The target was the ATP-dependent RNA helicase PRP5/DDX46/KHDC4 KH domain-containing protein from Strongyloidea.

Target sequence: MTSQEEEWQYFEEELDINDFPQQVRYRVCSRESLGHISEFADVGISVKGSHYPPGKEPKDGERKLYLLLEARHERNLKCAKEEIVRIMKDAFRQLTAQMQRGGPSGRYKVF

Starting minibinder: QDDDEDDDERKLSSEDLQELYKLAKKVYKLIKSKINAMNDSDGGDEDEDEEDEEERKEIMKEFKRFLKSLEKWLKN

Modelled complex:
Amino acid sequence: MTSQEEEWQYFEEELDINDFPQQVRYRVCSRESLGHISEFADVGISVKGSHYPPGKEPKDGERKLYLLLEARHERNLKCAKEEIVRIMKDAFRQLTAQMQRGGPSGRYKVF
Amino acid sequence: QDDDEDDDERKLSSEDLQELYKLAKKVYKLIKSKINAMNDSDGGDEDEDEEDEEERKEIMKEFKRFLKSLEKWLKN
């Protein structure tokens, strides 16, 4: 069988995350989460750009924070996005639990 | 495009996104509630009430920006 992989394909997608809450950005961009997503969905995943708060513009040559996904199949991109959403849901659940336990992170720095 | 039988391999399911919206909305409601509790104005100071309203408006702006960003994921 001489199948050298019917000429492998390349797909990529950029996912904006700059305006996501800080706790969510930290969770998704952690080395552990990126490694997990990469292994789980069979994708390459990279953090690009820098975070800019609302109302602040990137300097020349800089971009707002985003994720770059790279895969051989489009279904891998979907699988990666689904796993990222699952991680985000867990981050919001943790925020809710922290706030309800009476820990007054009443500072709006949740973002 | 009405076929929505999962013929779009890149798109997220609306069920996952609806649950995410609910979770995020709950967090934002809790933040707003804590702002009200911290700025207890039962002393009748109306200037403090306007500052509370400005803080609530800022939180709502941040929530709307998050939702807009999340909607772009849907359209990709």

All structures were computed rather than measured, so every effect on binding is a prediction.

## Candidate 1: L12R + V27A + E48R

In the binder's first helix, L12 lay against target K81 and E82, and V27 against target F92 and M99. Loop residue E48 made no lasting contact. Predicted affinity went up, and all three swaps were carried forward. Neither arginine engaged the target, while A27 met target F92 and L95 and binder Y28 reached target P21. The smaller alanine may have let the helix settle closer, though its effect was not isolated.

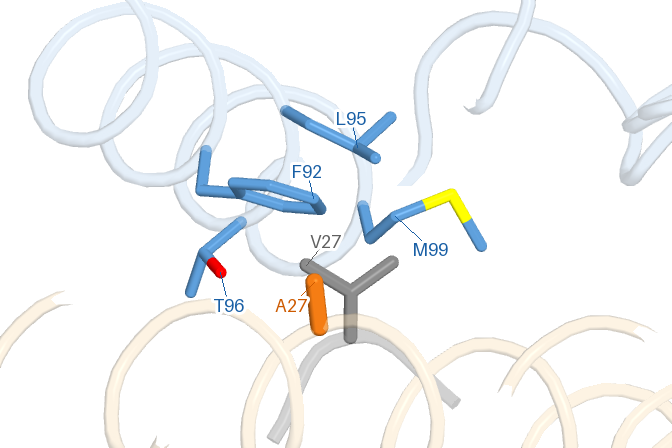
V27A near target F92, L95 and M99, with the old side chain gray, the new one orange and target residues blue. Only one of the repeated predictions is pictured each time, with dashes for its possible hydrogen bonds; the text follows the consensus of the predictions, so the two can differ.

## Candidate 2: D6L + S13L + A24V

In the first helix, D6 was free of the target, S13 grazed target E82, and A24 rested on target F92. Modelled binding fell sharply. The new side chains behaved much like the old, but binder A27 and Y28 lost target L95 and P21. The contacts did not reveal which swap was responsible.

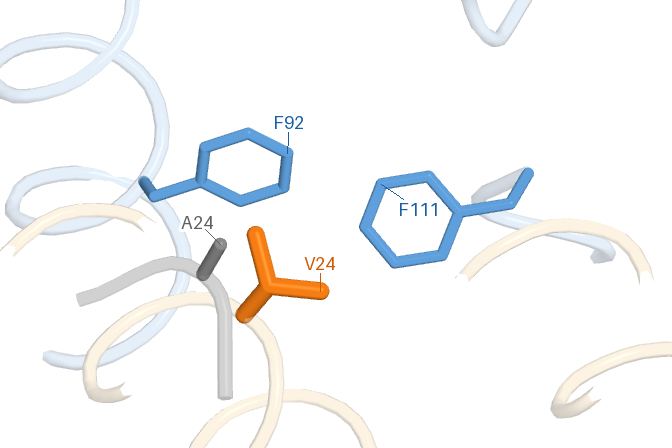
A24V with target F92 and F111.

## Candidate 3: D16E + A24R

Binder D16, in the first helix, formed a salt bridge with target K89, and A24 touched target F92. Predicted binding deteriorated severely, and no reliable complex emerged. Glutamate preserved the charge at position 16, so the likelier cause was a long, charged arginine crowding the aromatic ring.

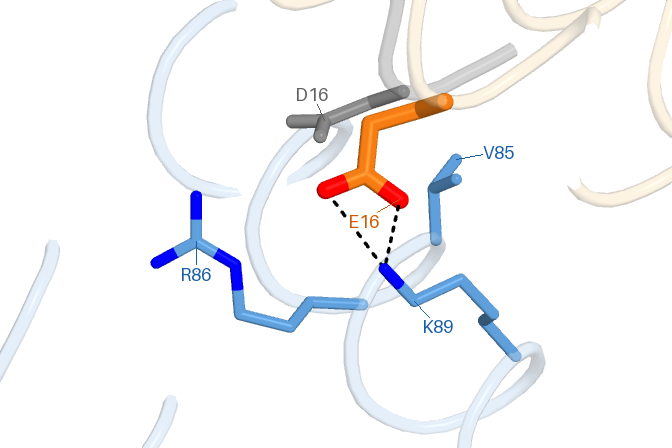
D16E with target V85, R86 and K89.

## Candidate 4: E9D + A27V

Binder E9, early in the first helix, brushed target K78, and A27 contacted target F92 and L95. The swaps made the binder a much weaker predicted partner. D9 gained a salt bridge with target K78, and V27 returned to target F92 and M99, but binder Y28 lost target P21. This partial reversal of candidate 1 supported, without proving, a preference for alanine at position 27.

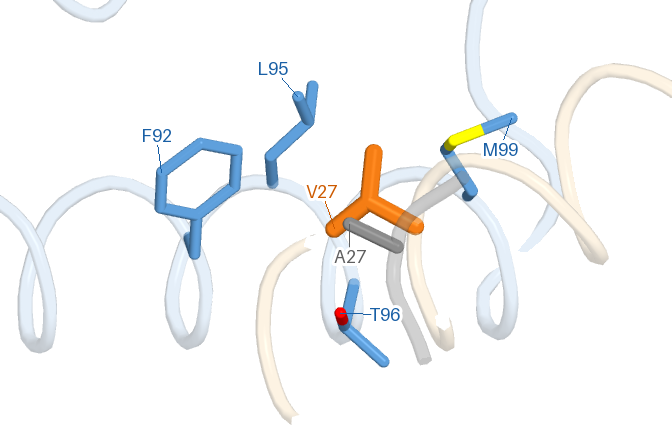
A27V with target F92, L95 and M99.

## Candidate 5: L17A + L23K + L30Y

These first-helix leucines all faced the target: L17 touched its V85, L23 its K89 and R93, and L30 its T96, M99 and Q100. Computed binding was far below the best design so far. The binder shifted, A17 only skimmed target V85, Y30 kept only target Q100, and K23 sat near target R93. Charge repulsion and lost nonpolar contact probably both contributed.

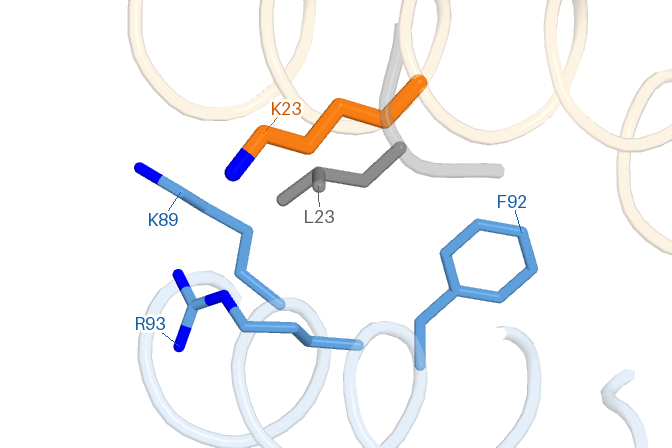
L23K with target K89, F92 and R93.

## Candidate 6: A27N + E58I + W73H

Binder A27 touched target F92 and L95. In the second helix, E58 had no stable partner, while W73 lay among target L15, F20, I84 and M88 and hydrogen-bonded to the target's D16 backbone. The mutant was expected to bind far less avidly, and its placement was uncertain. Histidine probably underfilled the tryptophan's pocket, and polar asparagine may have suited its nonpolar neighbours poorly.

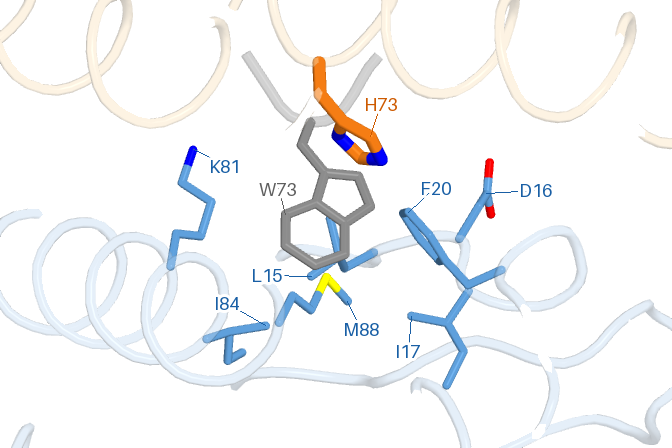
W73H with target L15, F20, I84 and M88.

## Candidate 7: E19Q + A24F + K34V

Along the first helix, E19 formed salt bridges with target K89 and R93, A24 met target F92, and K34 hydrogen-bonded to the target's M99 backbone. Predicted affinity dropped steeply, with no dependable binding geometry. Lost charge, added bulk and a missing side-chain hydrogen-bond donor were all plausible causes.

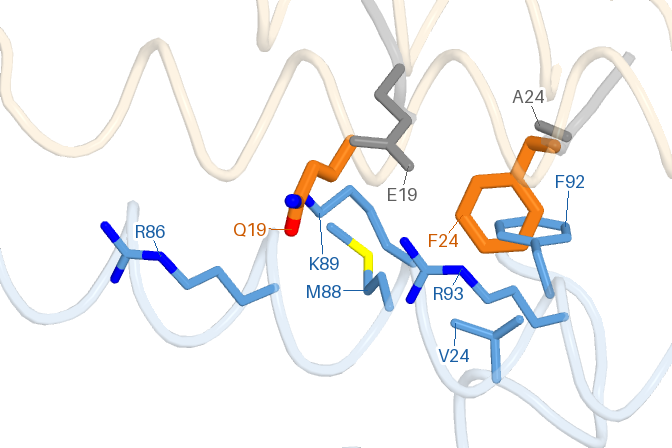
A24F + E19Q laid onto the earlier design's pose, with target K89, F92 and R93.

## Candidate 8: L20Q + K72V

Binder L20, in the first helix, nestled among target V85, M88, K89 and F92. K72, in the second, paired with target D16. Modelled binding was much weaker, and the binder could not be placed reliably. Glutamine likely fitted the largely hydrophobic patch poorly, and valine could not form the salt bridge.

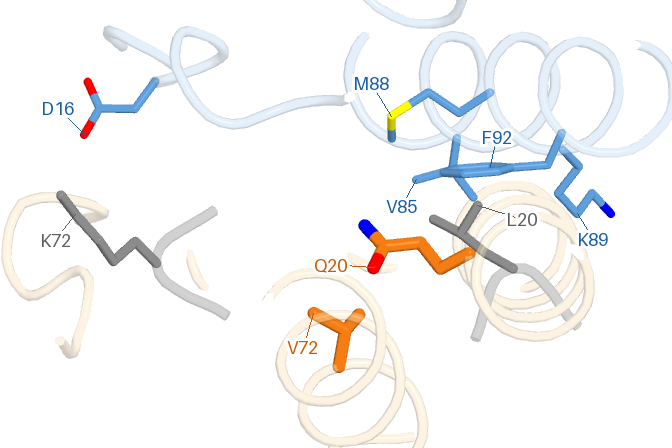
L20Q + K72V laid onto the earlier design's pose, with target D16, V85, M88 and F92.

## Candidate 9: E58K + R65E + K72R

In the second helix, E58 was unengaged, R65 lay against target D19 and P54, and K72 paired with target D16. Predicted binding deteriorated. None of the new residues held a target contact. Glutamate at position 65 may have been repelled by target D19, and arginine did not reproduce the lysine's salt bridge despite sharing its charge.

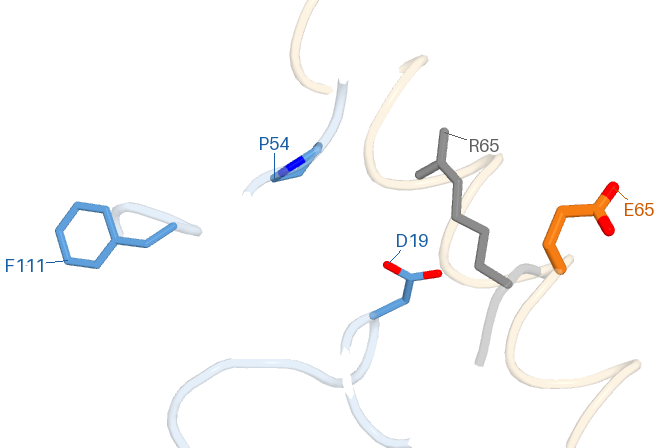
R65E with target D19, P54 and F111.

## Candidate 10: L23R + A24L

Binder L23 touched target K89 and R93, and its neighbour A24 touched target F92. These swaps made predicted binding far worse and left the complex poorly defined. As with lysine earlier, position 23 brought positive charge toward basic target residues, and leucine may have been too large at position 24.

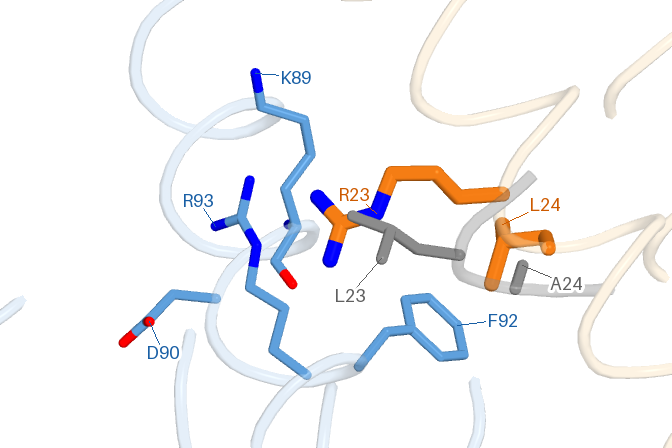
L23R + A24L laid onto the earlier design's pose, with target K89, F92 and R93.

## Candidate 11: D6Q + N76M

Binder D6 made no lasting contact, and the terminal N76 touched target E13. Computed binding was about level with the best design so far, which was retained. Q6 stayed free and M76 kept the same partner, suggesting that both ends tolerated change.

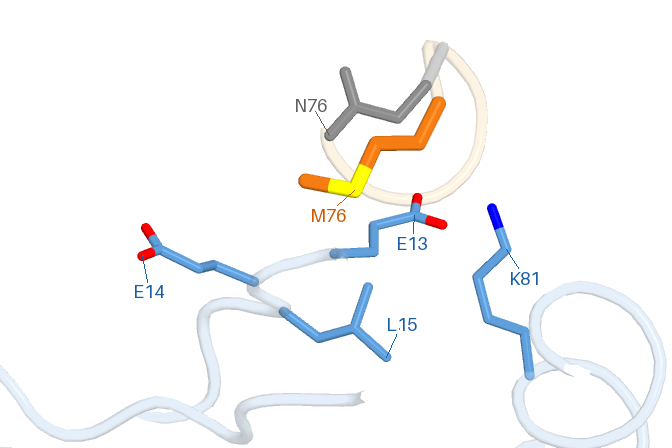
N76M with target E13, L15 and K81.

## Candidate 12: R56N + E62S

In the second helix, R56 had no regular partner and E62 lay against target F111. The mutant was expected to bind less avidly. The binder shifted, N56 remained unengaged, and S62 met target D19 instead. Binder A27, Y28 and K34 all lost contacts, perhaps because the shorter serine no longer supported the earlier arrangement.

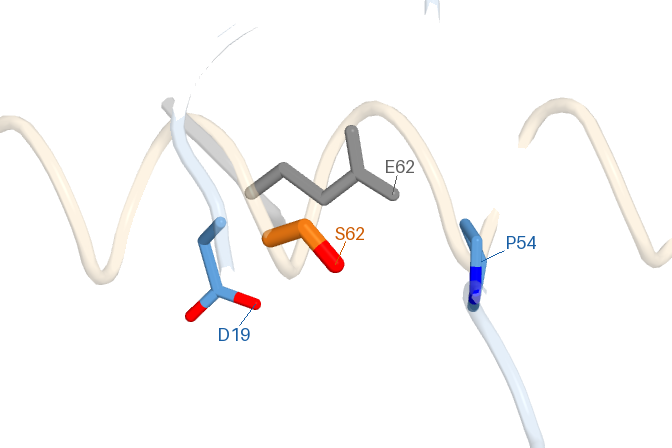
E62S with target D19 and P54, the old binder laid onto the new pose.

## Candidate 13: E19S + L20S

Binder E19 paired with target K89 and R93, while L20 contacted target V85, M88, K89 and F92. Predicted affinity went down sharply, and no trustworthy complex was obtained. Two small polar side chains probably could replace neither the salt bridges nor the hydrophobic contact.

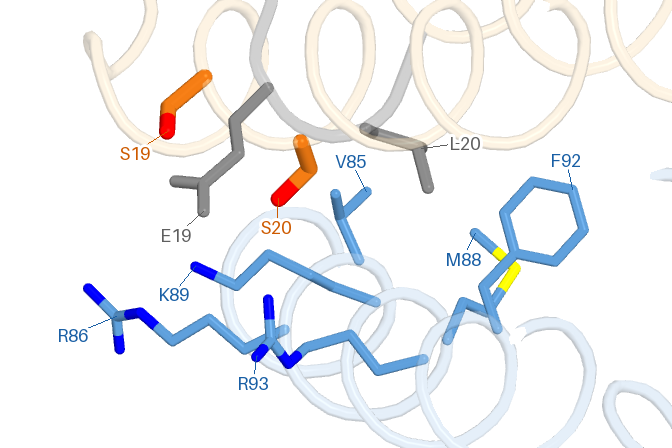
L20S + E19S with target V85, M88, K89 and R93.

## Candidate 14: A24V + A37R

In the first helix, A24 rested on target F92 and A37 had no stable contact. Modelled binding rose, and both swaps were carried forward. V24 stayed on target F92 and R37 remained free, but the binder shifted. Its L23 gained target F92 as L20 lost it, and its A27 and L30 reached target F111. This repacking may explain the gain. Because A24V also appeared in candidate 2, valine could not be credited alone.

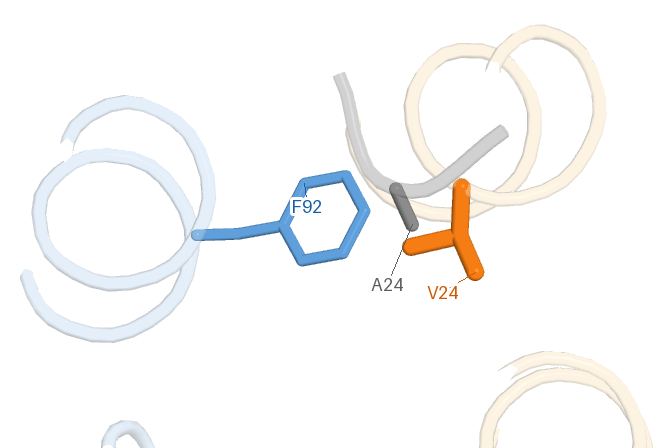
A24V with target F92.

## Candidate 15: E55M + R56W + R65M

In the repositioned second helix, E55 paired with target R107, R56 touched target V110 and hydrogen-bonded to the target's K109 backbone, and R65 met target P54. Predicted binding held roughly steady, and the swaps were not kept. M55 disengaged, W56 found target M99, and M65 touched target D19. New packing may have offset the lost polar interactions.

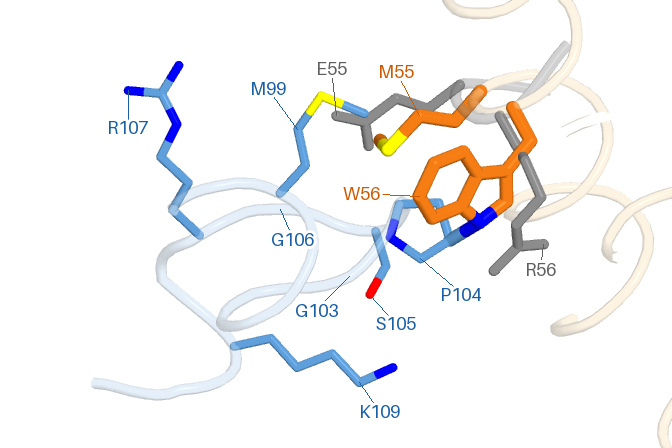
R56W + E55M with target M99, R107 and K109.

## Candidate 16: D6L + L23M

Binder D6 was still free, and L23 lay against target F92 and R93. The swaps made little difference to predicted binding and were not adopted. L6 made no lasting contact, and M23 touched target K89 and R93. Being uncharged, methionine presumably avoided the repulsion that lysine and arginine faced there. The tolerance of D6L also cast suspicion on S13L in candidate 2, although the backgrounds differed.

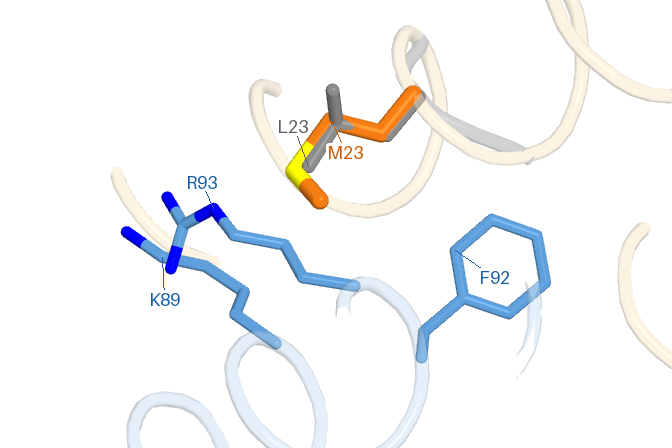
L23M with target K89, F92 and R93.

## Candidate 17: E19Q + D52N + E62A

Binder E19 paired with target K89 and R93. In the second helix, D52 grazed target R107 and E62 touched target P21. Computed binding fell far below the best design so far. Q19 kept only a hydrogen bond to target K89, N52 disengaged, and A62 met target F111. The binder shifted, and its A27 and L30 lost target F111. Losing both salt bridges was a likely contributor, though three acidic groups were removed together.

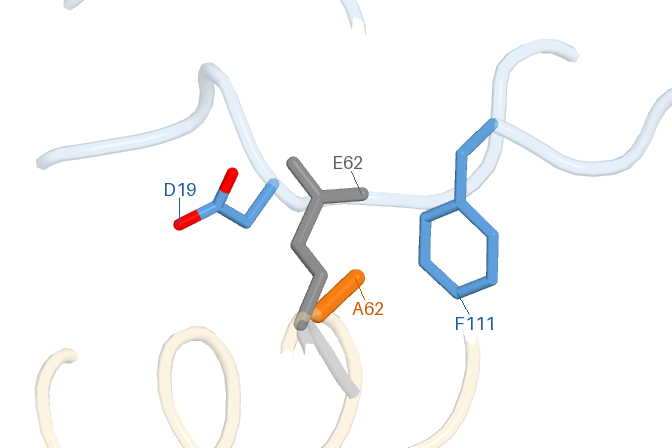
E62A with target D19 and F111, the old binder laid onto the new pose.

## Final design and target preferences

Candidate 14 was the best overall, carrying L12R + A24V + V27A + A37R + E48R. Its interface was modelled with confidence, and its predicted binding far exceeded that of the start.

Final sequence: QDDDEDDDERKRSSEDLQELYKLVKKAYKLIKSKINRMNDSDGGDEDRDEEDEEERKEIMKEFKRFLKSLEKWLKN

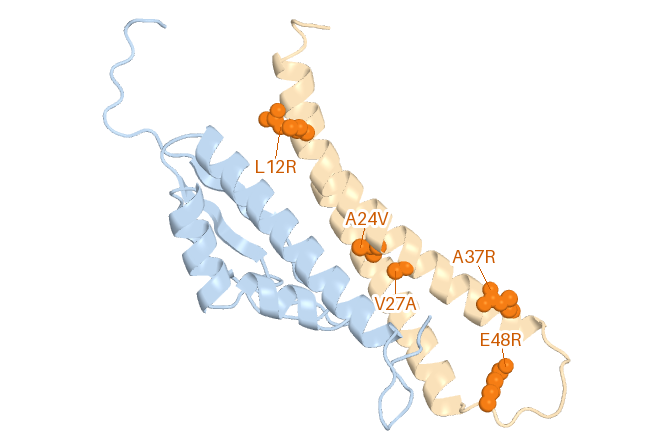
The final complex, with the target pale blue, the binder pale orange and side chains that differ from the start as orange spheres.

The predictions favored a hydrophobic core flanked by complementary charges, although the grouped swaps left individual preferences as inferences. In the binder's first helix, they favored leucine at position 20 against target M88, leucine or methionine at 23, and compact valine and alanine at 24 and 27 against target F92. Binder L30 and I31 covered target F111. In the second helix, binder F63 and F66 shared target P21 and F92, and the large W73 filled the pocket around target L15, F20, I84 and M88.

Around this core, the predictions favored acidic binder residues facing target K78, K89 and R93, above all E19, with E9 and D16 alongside. Binder positions 6, 55, 56 and 76 appeared more tolerant. The changes to avoid were polar residues at binder positions 20 and 27, positive charge at 23, anything larger than valine at 24, negative charge at 65, shortening E62 or W73, and removing the charge of E19.